Side-chain swaps in a nanobody against RsfS

The target is the ribosomal silencing factor RsfS from Tissierellia: MEKVELTGKLKIIDQSAEAKGGADIQVLDIRQMTSIADYFVIVSGNSTPQLNAIAEEIEDNMAEAGYETYHHEGNGMSRWIVLDYGDIIVHIFHREMREFYNLERLWTQDFKEETE

The starting nanobody, numbered sequentially along its chain, is: EVQLVESGGGVVQPGGSLRLSCAASGFTSNLNFMYWYRQAAGIERELIASIGPSGRAYYVDSVKGRFTISRDNSENTMYLQMNSLRAEDTGLYYCARLDLVLGVITGELGYWGQGTLVTVSS

Backbone model:
């Protein structure tokens, strides 16, 4: 997987998630899969308070930089939070939910062969 | 099979109104984002409004106050109410969907309709 350089919005999101203990942070370039958005950012947390804290830090720092959140869906209790910035979709998962959905699979050729 | 079908386009005078619909069939996910894009001749498609699964809406500045996006999750249908139409609103209007659950299953995240034509002319 090619590593995505973190600048601008992606850097803010990454640093904000790290500041609240976000783990296993992945930036996935999804431009080959859709023209609707450019990147997924996937972050893990271990508890309801931590998921909420990660989301709040991202939203606060993005807003301070002039970037409004288009949509905020879910919460720590739902174990999956989505923050939509148009070109970037941020996914904040409880670790167990992240393994279940396995969004990183969207990037691999093995996913398509397995579904045949 | 999944499908997005737009309807409600037509010819209208400046200042008039139209209501567009986007019927989504074959989708079973409750975690999806729906969009209206428009494309004027010779221009790239532009996002004009979006709506999340909870019904929160986002609008670009050029349509705020004139257009209203809404969705009926029980009918799996999205709407765009367009009021105070202007000549510059003329274009092909596309429904689009970013479906995270179906995307994991199929490997295809984004889905598009065929478009419905809106013409605002005097």
């Amino acid at each position: 997987m090619e590593k995505v350089e973190l600048t601008g919005k992606l850097k803010i999101i990454d640093q904000s998630a790290e500041a609240k203990g976000g783990a296993d942070i992945q930036v996935l370039d999804i431009r080959q899969m859709t023209s609707i958005a450019d990147y997924f950012v996937i972050v893990s947390g271990n508890s309801t308070p931590q998921l909420n804290a990660i989301a709040e830090e991202i939203e606060d720092n993005m807003a301070e930089a002039g970037y409004e959140t288009y949509h905020h869906e879910g919460n720590g209790m739902s174990r999956w939070i989505v923050l939509d910035y148009g070109d970037i979709i941020v996914h904040i998962f409880h670790r167990e939910m992240r393994e279940f959905y396995n969004l990183e699979r969207l990037w691999t050729q093995d996913f398509k062969e397995e579904t045949e | 099979e999944v499908q997005l079908v737009e309807s409600g386009g037509g010819v209208v005078q400046p200042g008039g109104s139209l209501r567009l619909s986007c019927a989504a069939s074959g989708f079973t996910s409750n975690l999806n984002f729906m969009y209206w894009y428009r494309q004027a001749a010779g221009i790239e498609r532009e996002l004009i409004a979006s709506i999340g699964p909870s019904g929160r809406a986002y609008y670009v500045d050029s349509v705020k106050g004139r257009f209203t996006i809404s969705r009926d999750n029980s009918e799996n249908t999205m709407y765009l109410q367009m009021n105070s139409l202007r000549a510059e609103d003329t274009g092909l209007y596309y429904c689009a969907r970013l479906d995270l659950v179906l995307g994991v299953i199929t490997g295809e995240l984004g889905y598009w309709g065929q478009g419905t034509l809106v013409t605002v002319s005097s």

All structures and binding outcomes here are computed predictions, not measurements.

The binder's Gly52, in CDR2, grazes the target's His71 and Glu73. What verdict describes the predicted effect of G52R on binding? Decline. The variant has no reliable pose, so its contacts are unknown, but a long arginine may not fit where glycine lies so near the target's strand.

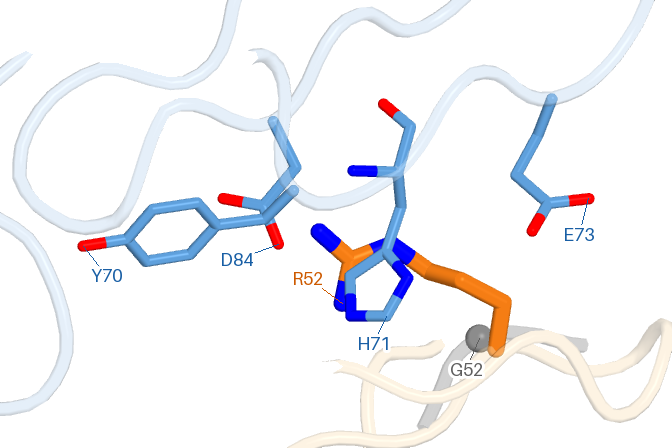
G52R is overlaid on the earlier pose, with the old residue in gray, the new in orange, and target Tyr70, His71, Glu73 and Asp84 in blue. Throughout, dashed lines are the polar contacts of just the one model drawn; the text goes by what most predictions agree on, which may be fewer bonds.

The binder's Ser50, also in CDR2, hydrogen-bonds to target His71. What is S50E expected to do to engagement? Probably weaken it. No dependable pose emerges. Glutamate is longer and charged, and may be unable to reproduce serine's short-range bond.

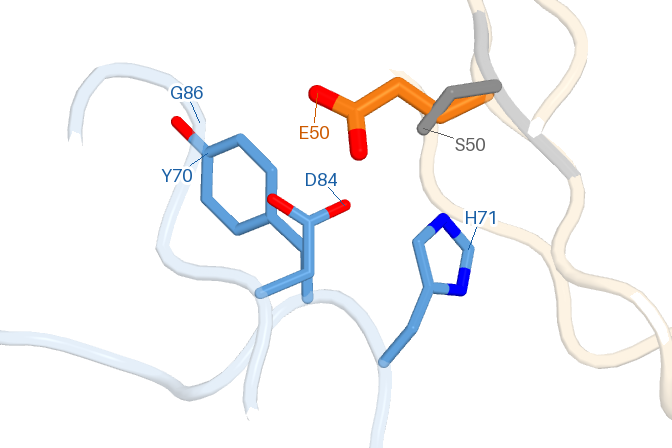
S50E is overlaid on the earlier pose, near target Tyr70, His71 and Asp84.

Is S50G, which removes that same serine's hydroxyl from beside target His71, deleterious to predicted binding? Yes, and the pose is again uncertain. Since a larger and a smaller residue both lose ground, the hydrogen bond itself probably matters. The starting design remains the baseline.

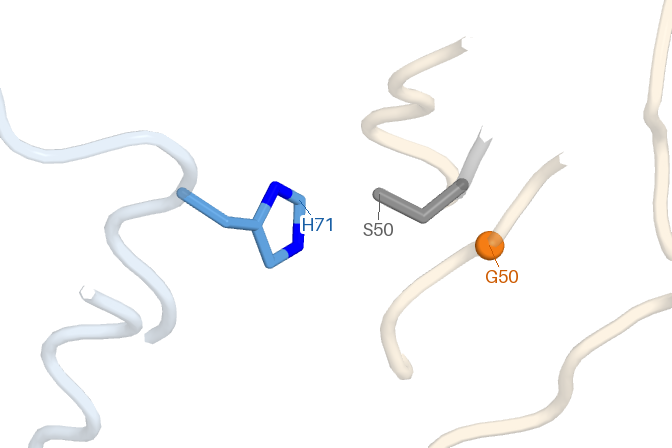
S50G is shown with target His71.

In CDR1, the binder's Leu31 rests on target Trp80, while Ile105 in CDR3 has no steady partner. What is the predicted effect of L31I/I105E? Improvement, and a large one, making this the baseline. Ile31 touches target Trp80 and Tyr101, and Glu105 grazes target Arg105 and Phe111. Binder Val104 gains contact with target Leu103 and a backbone hydrogen bond to Arg105, and binder Ser54 gains a backbone bond to target Glu73. An acid near arginine may help, but the trial does not separate the swaps.

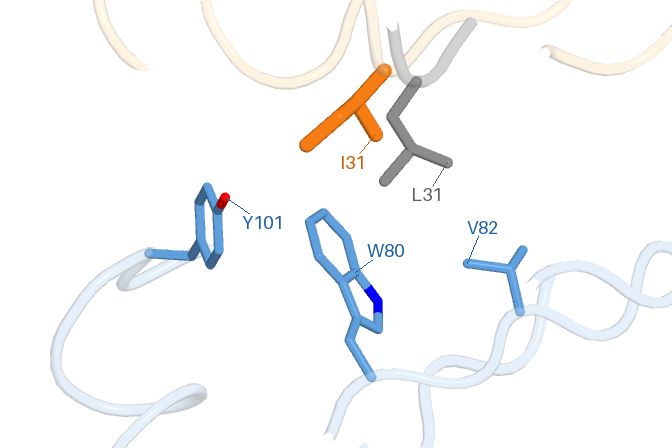
L31I is shown with target Trp80, Val82 and Tyr101.

The binder's Gly52 skims target His71 and Glu73, and its Pro53 lies against Glu73. How is G52L/P53K predicted to change engagement? It probably becomes much weaker. The pose shifts, leaving Leu52 just reaching target Arg105 and Asp110, and Lys53 without a stable contact. Binder Ile31 loses target Trp80 and Tyr101, and binder Phe33 loses His71. Replacing both glycine and proline plausibly distorts a compact turn.

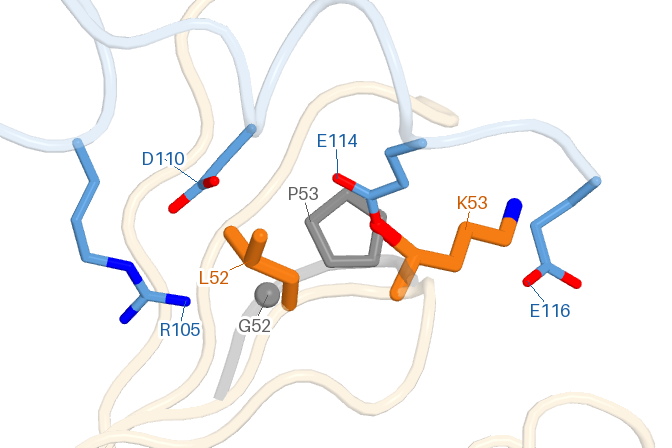
G52L/P53K is shown with the old binder overlaid on the new pose, near target Arg105 and Asp110.

The binder's Tyr58, in CDR2, contacts target Glu68 and Tyr70, and its Gly103, in CDR3, brushes Leu106 and Phe111. Does Y58K/G103L harm predicted binding? Yes, it does. The new leucine meets target Leu106, but Lys58 retains only Tyr70. Binder Ile31 also loses target Tyr101, and binder Arg56 loses its backbone bond to His71. These losses may outweigh the added packing.

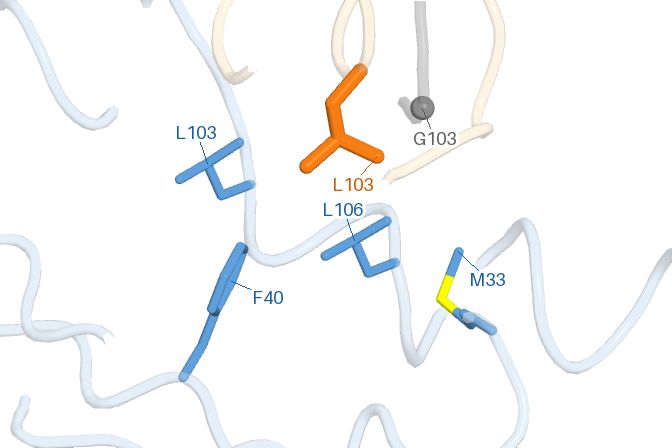
G103L is shown with target Met33, Phe40, Leu103 and Leu106.

In CDR1, the binder's Phe33 covers target His71, Glu73 and Val82, and its Tyr35 leans on Ile36. Which word sums up predicted binding after F33M/Y35V? Decline, and a steep one. There is no trustworthy pose to inspect. The two rings probably supply broad packing surfaces that flexible methionine and short valine together cannot replace.

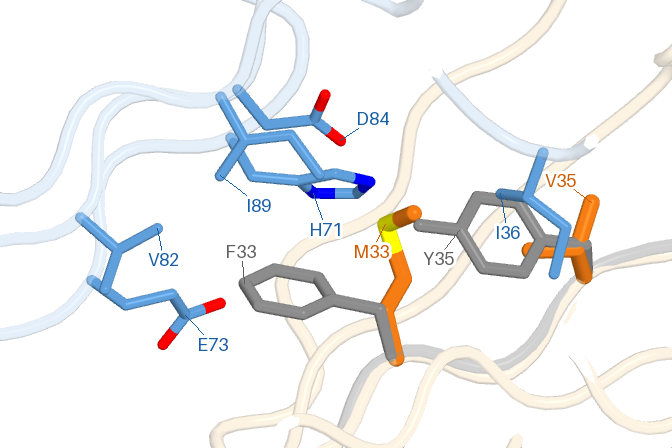
F33M/Y35V is overlaid on the earlier pose, near target Ile36, His71, Glu73 and Val82.

In CDR3, the binder's Val104 contacts target Leu103, Arg105 and Leu106, with a backbone bond to Arg105. Its Leu109 nestles among target Ile30, Met33, Thr34, Phe40 and Leu106. What engagement is expected from V104A/L109H? Probably far weaker. Ala104 only skims the target helix, and His109 keeps Phe40 alone. A shorter side chain and a more polar one likely leave this largely hydrophobic surface poorly covered.

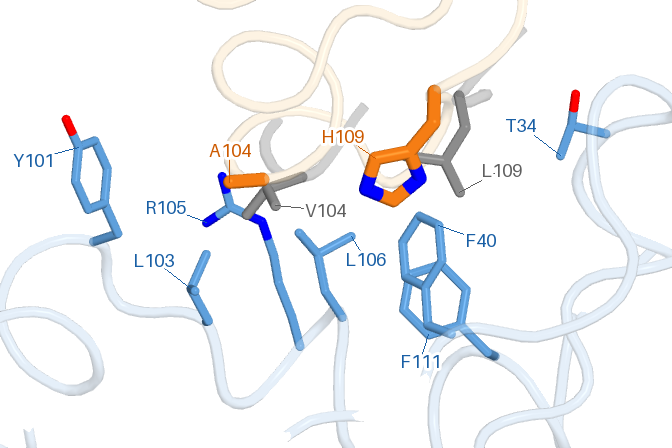
V104A/L109H is shown with target Phe40, Leu103, Arg105 and Leu106.

The binder's Gly52 lightly touches target His71 and Glu73, as its Gly103 does Leu106 and Phe111. Is G52A/G103M predicted to be deleterious? Yes. Ala52 packs against His71 and Glu73, and Met103 against target Phe40 and Leu106. However, binder Ser54 loses its backbone bond to Glu73, and binder Ile31 and Val104 lose target Tyr101 and Leu106, respectively. Filling space may displace neighbors that are already well placed.

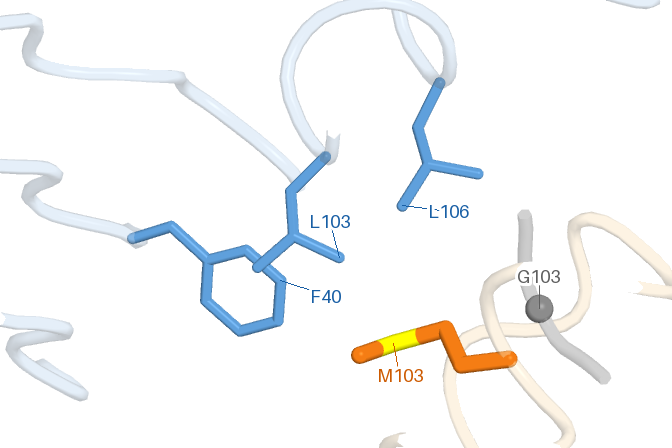
G103M is shown with target Phe40, Leu103 and Leu106.

The binder's Ile31 contacts target Trp80 and Tyr101, and its Gly103 still brushes Leu106 and Phe111. What does I31L/G103S bring to predicted binding? Improvement, and both swaps enter the baseline. The restored Leu31 touches only Trp80, Ser103 has no steady partner, and binder Arg56 and Val104 lose backbone bonds. The contacts do not explain the gain, though Ile31 is evidently dispensable in this setting.

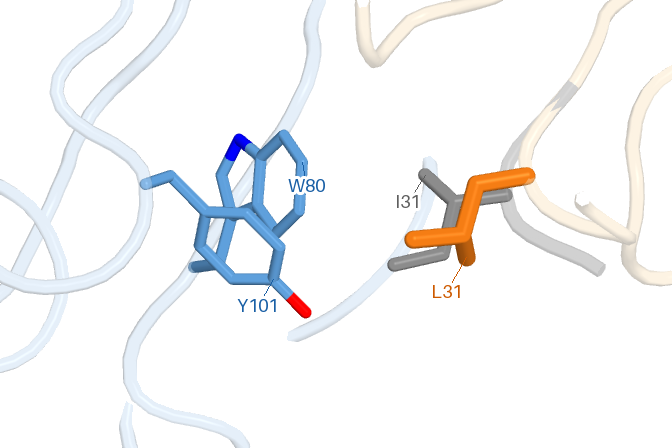
I31L is shown with target Trp80 and Tyr101.

The binder's Tyr58 lies against target Glu68 and Tyr70. What is the prediction for engagement with Y58N? Probably much weaker. Asn58 keeps only Tyr70, and binder Ser54 loses its backbone bond to target Glu73. This single swap suggests that the large ring both covers the target and helps seat CDR2.

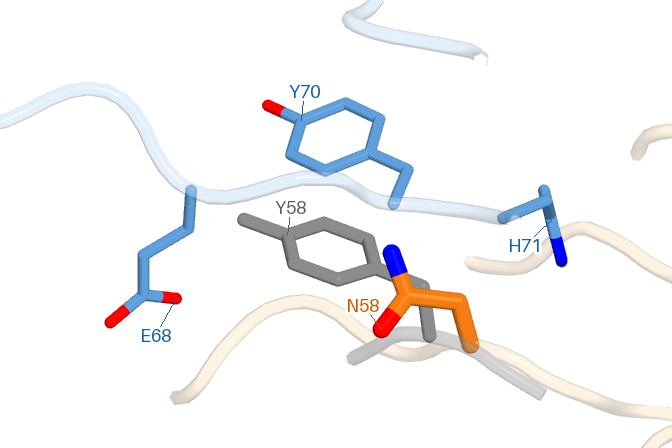
Y58N is shown with target Glu68, Tyr70 and His71.

The binder's Ser54 hydrogen-bonds to target Glu73 through side chain and backbone, while its Tyr58 spans Glu68 and Tyr70. Does S54D/Y58F hurt modelled binding? Yes. Asp54 has no lasting contact and Phe58 keeps only Tyr70, although binder Glu108 gains a salt bridge to target Lys112. Repulsion between Asp54 and Glu73 is plausible, but the missing tyrosine hydroxyl could also contribute.

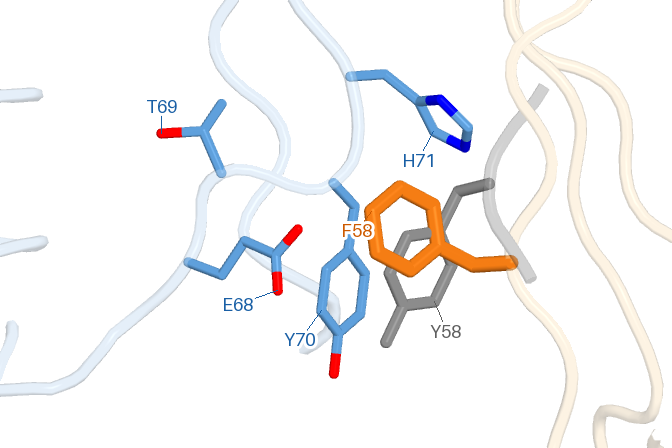
Y58F is shown with target Glu68, Thr69, Tyr70 and His71.

In CDR2, the binder's Ile51 grazes target His71, and its Arg56 hydrogen-bonds to the backbone of His72. What verdict fits the predicted result of I51D/R56F? Decline, by a wide margin. Asp51 still grazes His71 and Phe56 makes a backbone bond to it, while binder Leu98 loses target Ile36. Position 51 usually faces a nanobody's core, so a charge there may unsettle the loop.

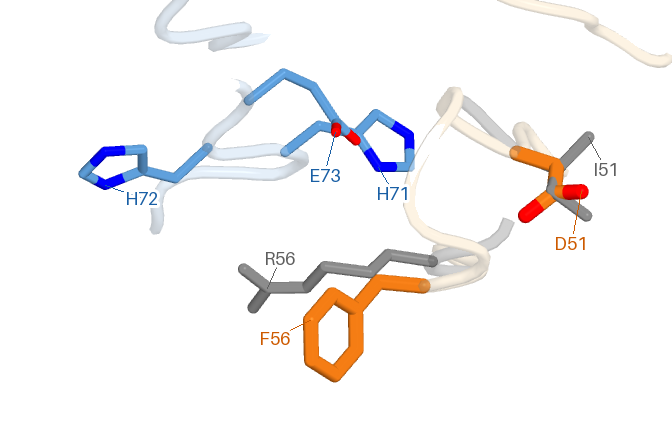
I51D/R56F is shown with target His71, His72 and Glu73.

The binder's Gly52 and Ala57 both skim target His71, and Gly52 also skims Glu73. How is engagement expected to respond to G52S/A57Q? It probably weakens greatly. Ser52 packs against His71 and hydrogen-bonds to Glu73, while Gln57 stays marginal. Binder Ser54 loses its backbone bond to Glu73, as it does with Ala52, so the new bond may come at the cost of a better arrangement.

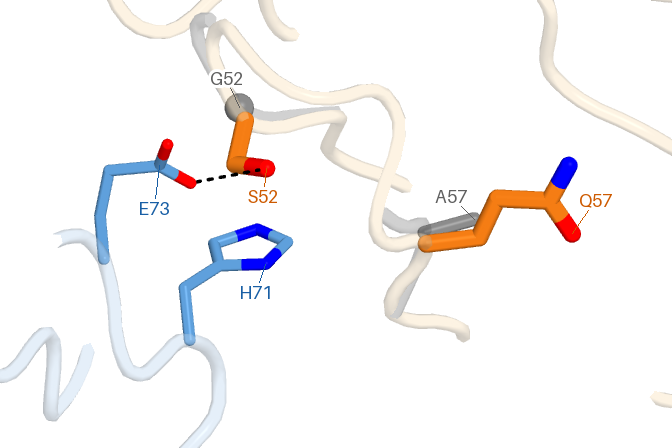
G52S/A57Q is shown with target His71 and Glu73.

The binder's Ser54 holds target Glu73 by side-chain and backbone hydrogen bonds. Is S54N deleterious to predicted binding? Yes, severely. Asn54 makes neither bond and hardly reaches Glu73. Asparagine is uncharged, so losing serine's close-fitting hydroxyl seems costly even without the repulsion that aspartate might add.

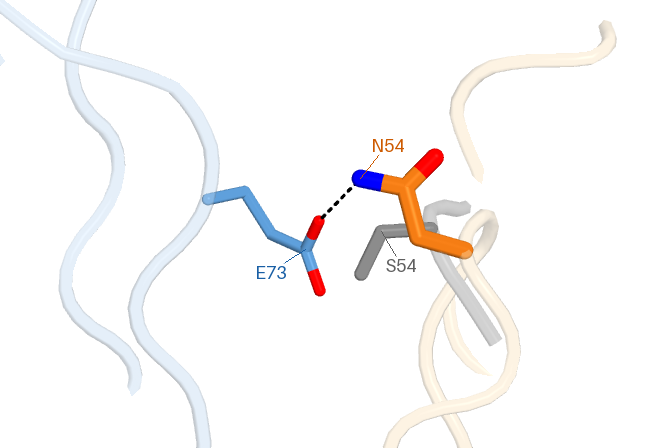
S54N is shown with target Glu73.

The binder's Gly52 sits just within reach of target His71 and Glu73. Which word captures the predicted effect of G52H? Decline, and a large one, with no reliable pose. Every variant with a side chain here has fared worse, alone or paired, suggesting a need for glycine's small size or backbone freedom.

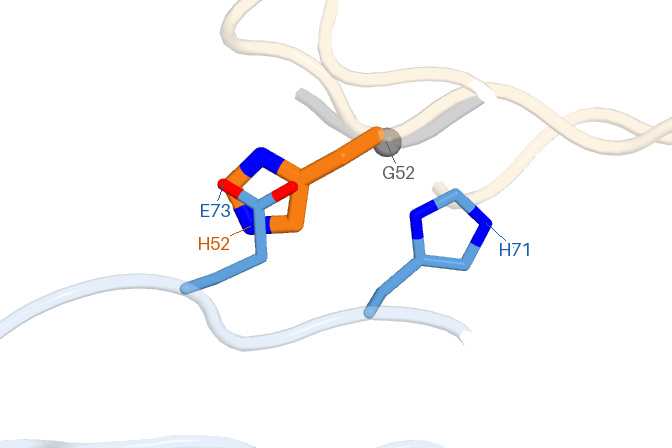
G52H is overlaid on the earlier pose, near target His71 and Glu73.

The binder's Arg56 hydrogen-bonds to the backbone of target His72. What is R56S predicted to do to engagement? Probably strengthen it, and the swap joins the baseline. Ser56 bonds to target His71 through both backbone and side chain. A short hydroxyl likely suits this close approach to the strand, with less flexibility to give up than arginine.

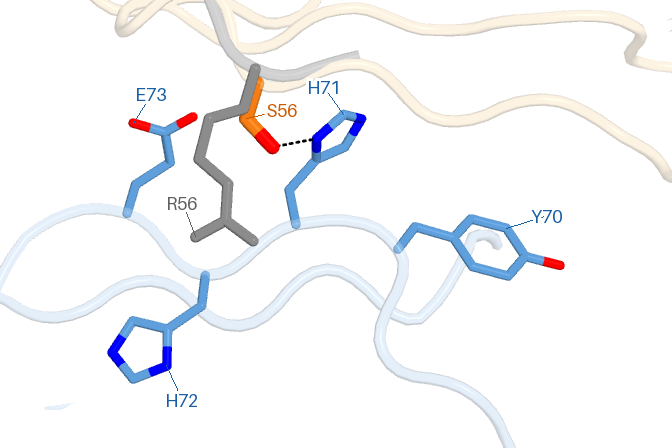
R56S is shown with target Tyr70, His71, His72 and Glu73.

The binder's Ser50 bonds to target His71, and its Tyr58 rests on Glu68 and Tyr70. Is S50D/Y58L expected to damage binding? Yes, heavily. The nanobody adopts a different pose, in which Asp50 forms a salt bridge with target Arg79 and Leu58 lies against that arginine. These contacts apparently cannot make up for the original fit along the strand.

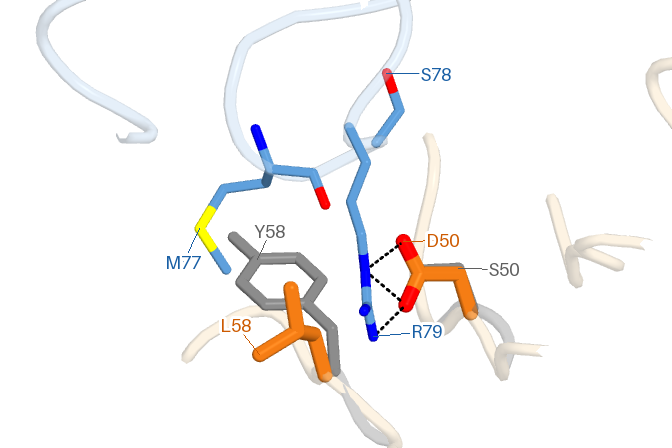
S50D/Y58L is shown with the old binder overlaid on the new pose, near target Met77, Ser78 and Arg79.

In CDR3, the binder's Leu100 contacts target Trp80, Val82 and His91. What is the predicted consequence of L100F? Improvement, so it is carried forward. Phe100 keeps the same partners, while binder Phe33 gains target Ile89 and binder Val101 gains target Leu103. The larger, flat ring probably fills this partly aromatic patch more fully.

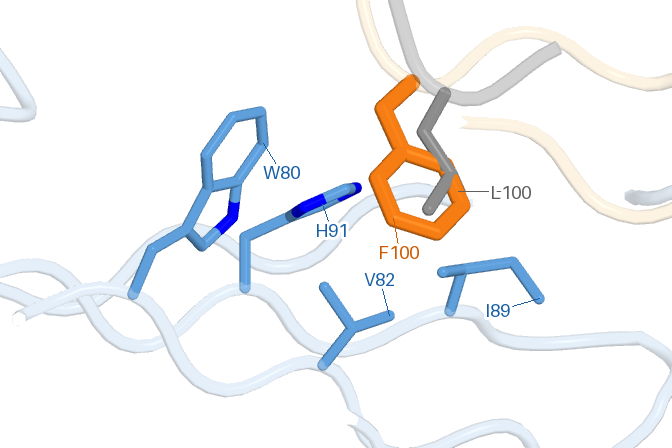
L100F is shown with target Trp80, Val82, Ile89 and His91.

The best design overall carries R56S/L100F/G103S/I105E. It has a confidently modelled interface and is predicted to bind far better than the start. Its sequence is: EVQLVESGGGVVQPGGSLRLSCAASGFTSNLNFMYWYRQAAGIERELIASIGPSGSAYYVDSVKGRFTISRDNSENTMYLQMNSLRAEDTGLYYCARLDFVLSVETGELGYWGQGTLVTVSS

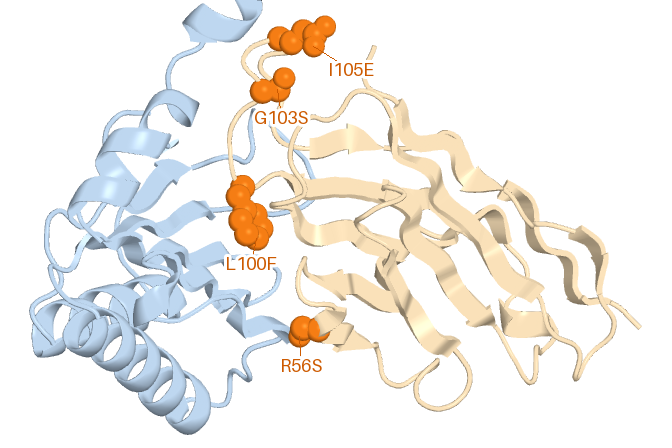
The final complex shows the target in pale blue and the binder in pale orange, with side chains that differ from the start as orange spheres.

Along the target strand bearing His71 and Glu73, the predictions favor a compact CDR2 with small hydrogen-bonding side chains. Binder serines 50 and 56 bond to His71, Ser54 bonds to Glu73, and Gly52 and Pro53 appear to keep the turn close. Tyrosine is preferred at binder position 58, against target Tyr70.

Elsewhere they favor hydrophobic and aromatic coverage. Binder Phe100 and Leu31 meet target Trp80, binder Phe33 spans the strands around His71, Val82 and Ile89, and binder Tyr35, Leu98 and Trp112 surround target Ile36. In CDR3, Val101 and Leu102 reach the target's helical Leu103 and Leu106, and Leu109 covers target Ile30 and Phe40. Binder Ser103 and Glu105 belong to the favored design, but each arrives with another swap, so their separate value is uncertain.

The predictions argue against any side chain at binder position 52, acids in place of the CDR2 serines at 50 and 54, and even the modest step from Ser54 to asparagine. They also disfavor removing the ring at 58, removing those at 33 and 35 together, or jointly trimming Val104 and making Leu109 polar. A new contact or salt bridge is generally a poor trade when it disturbs the existing fit at target His71 and Glu73.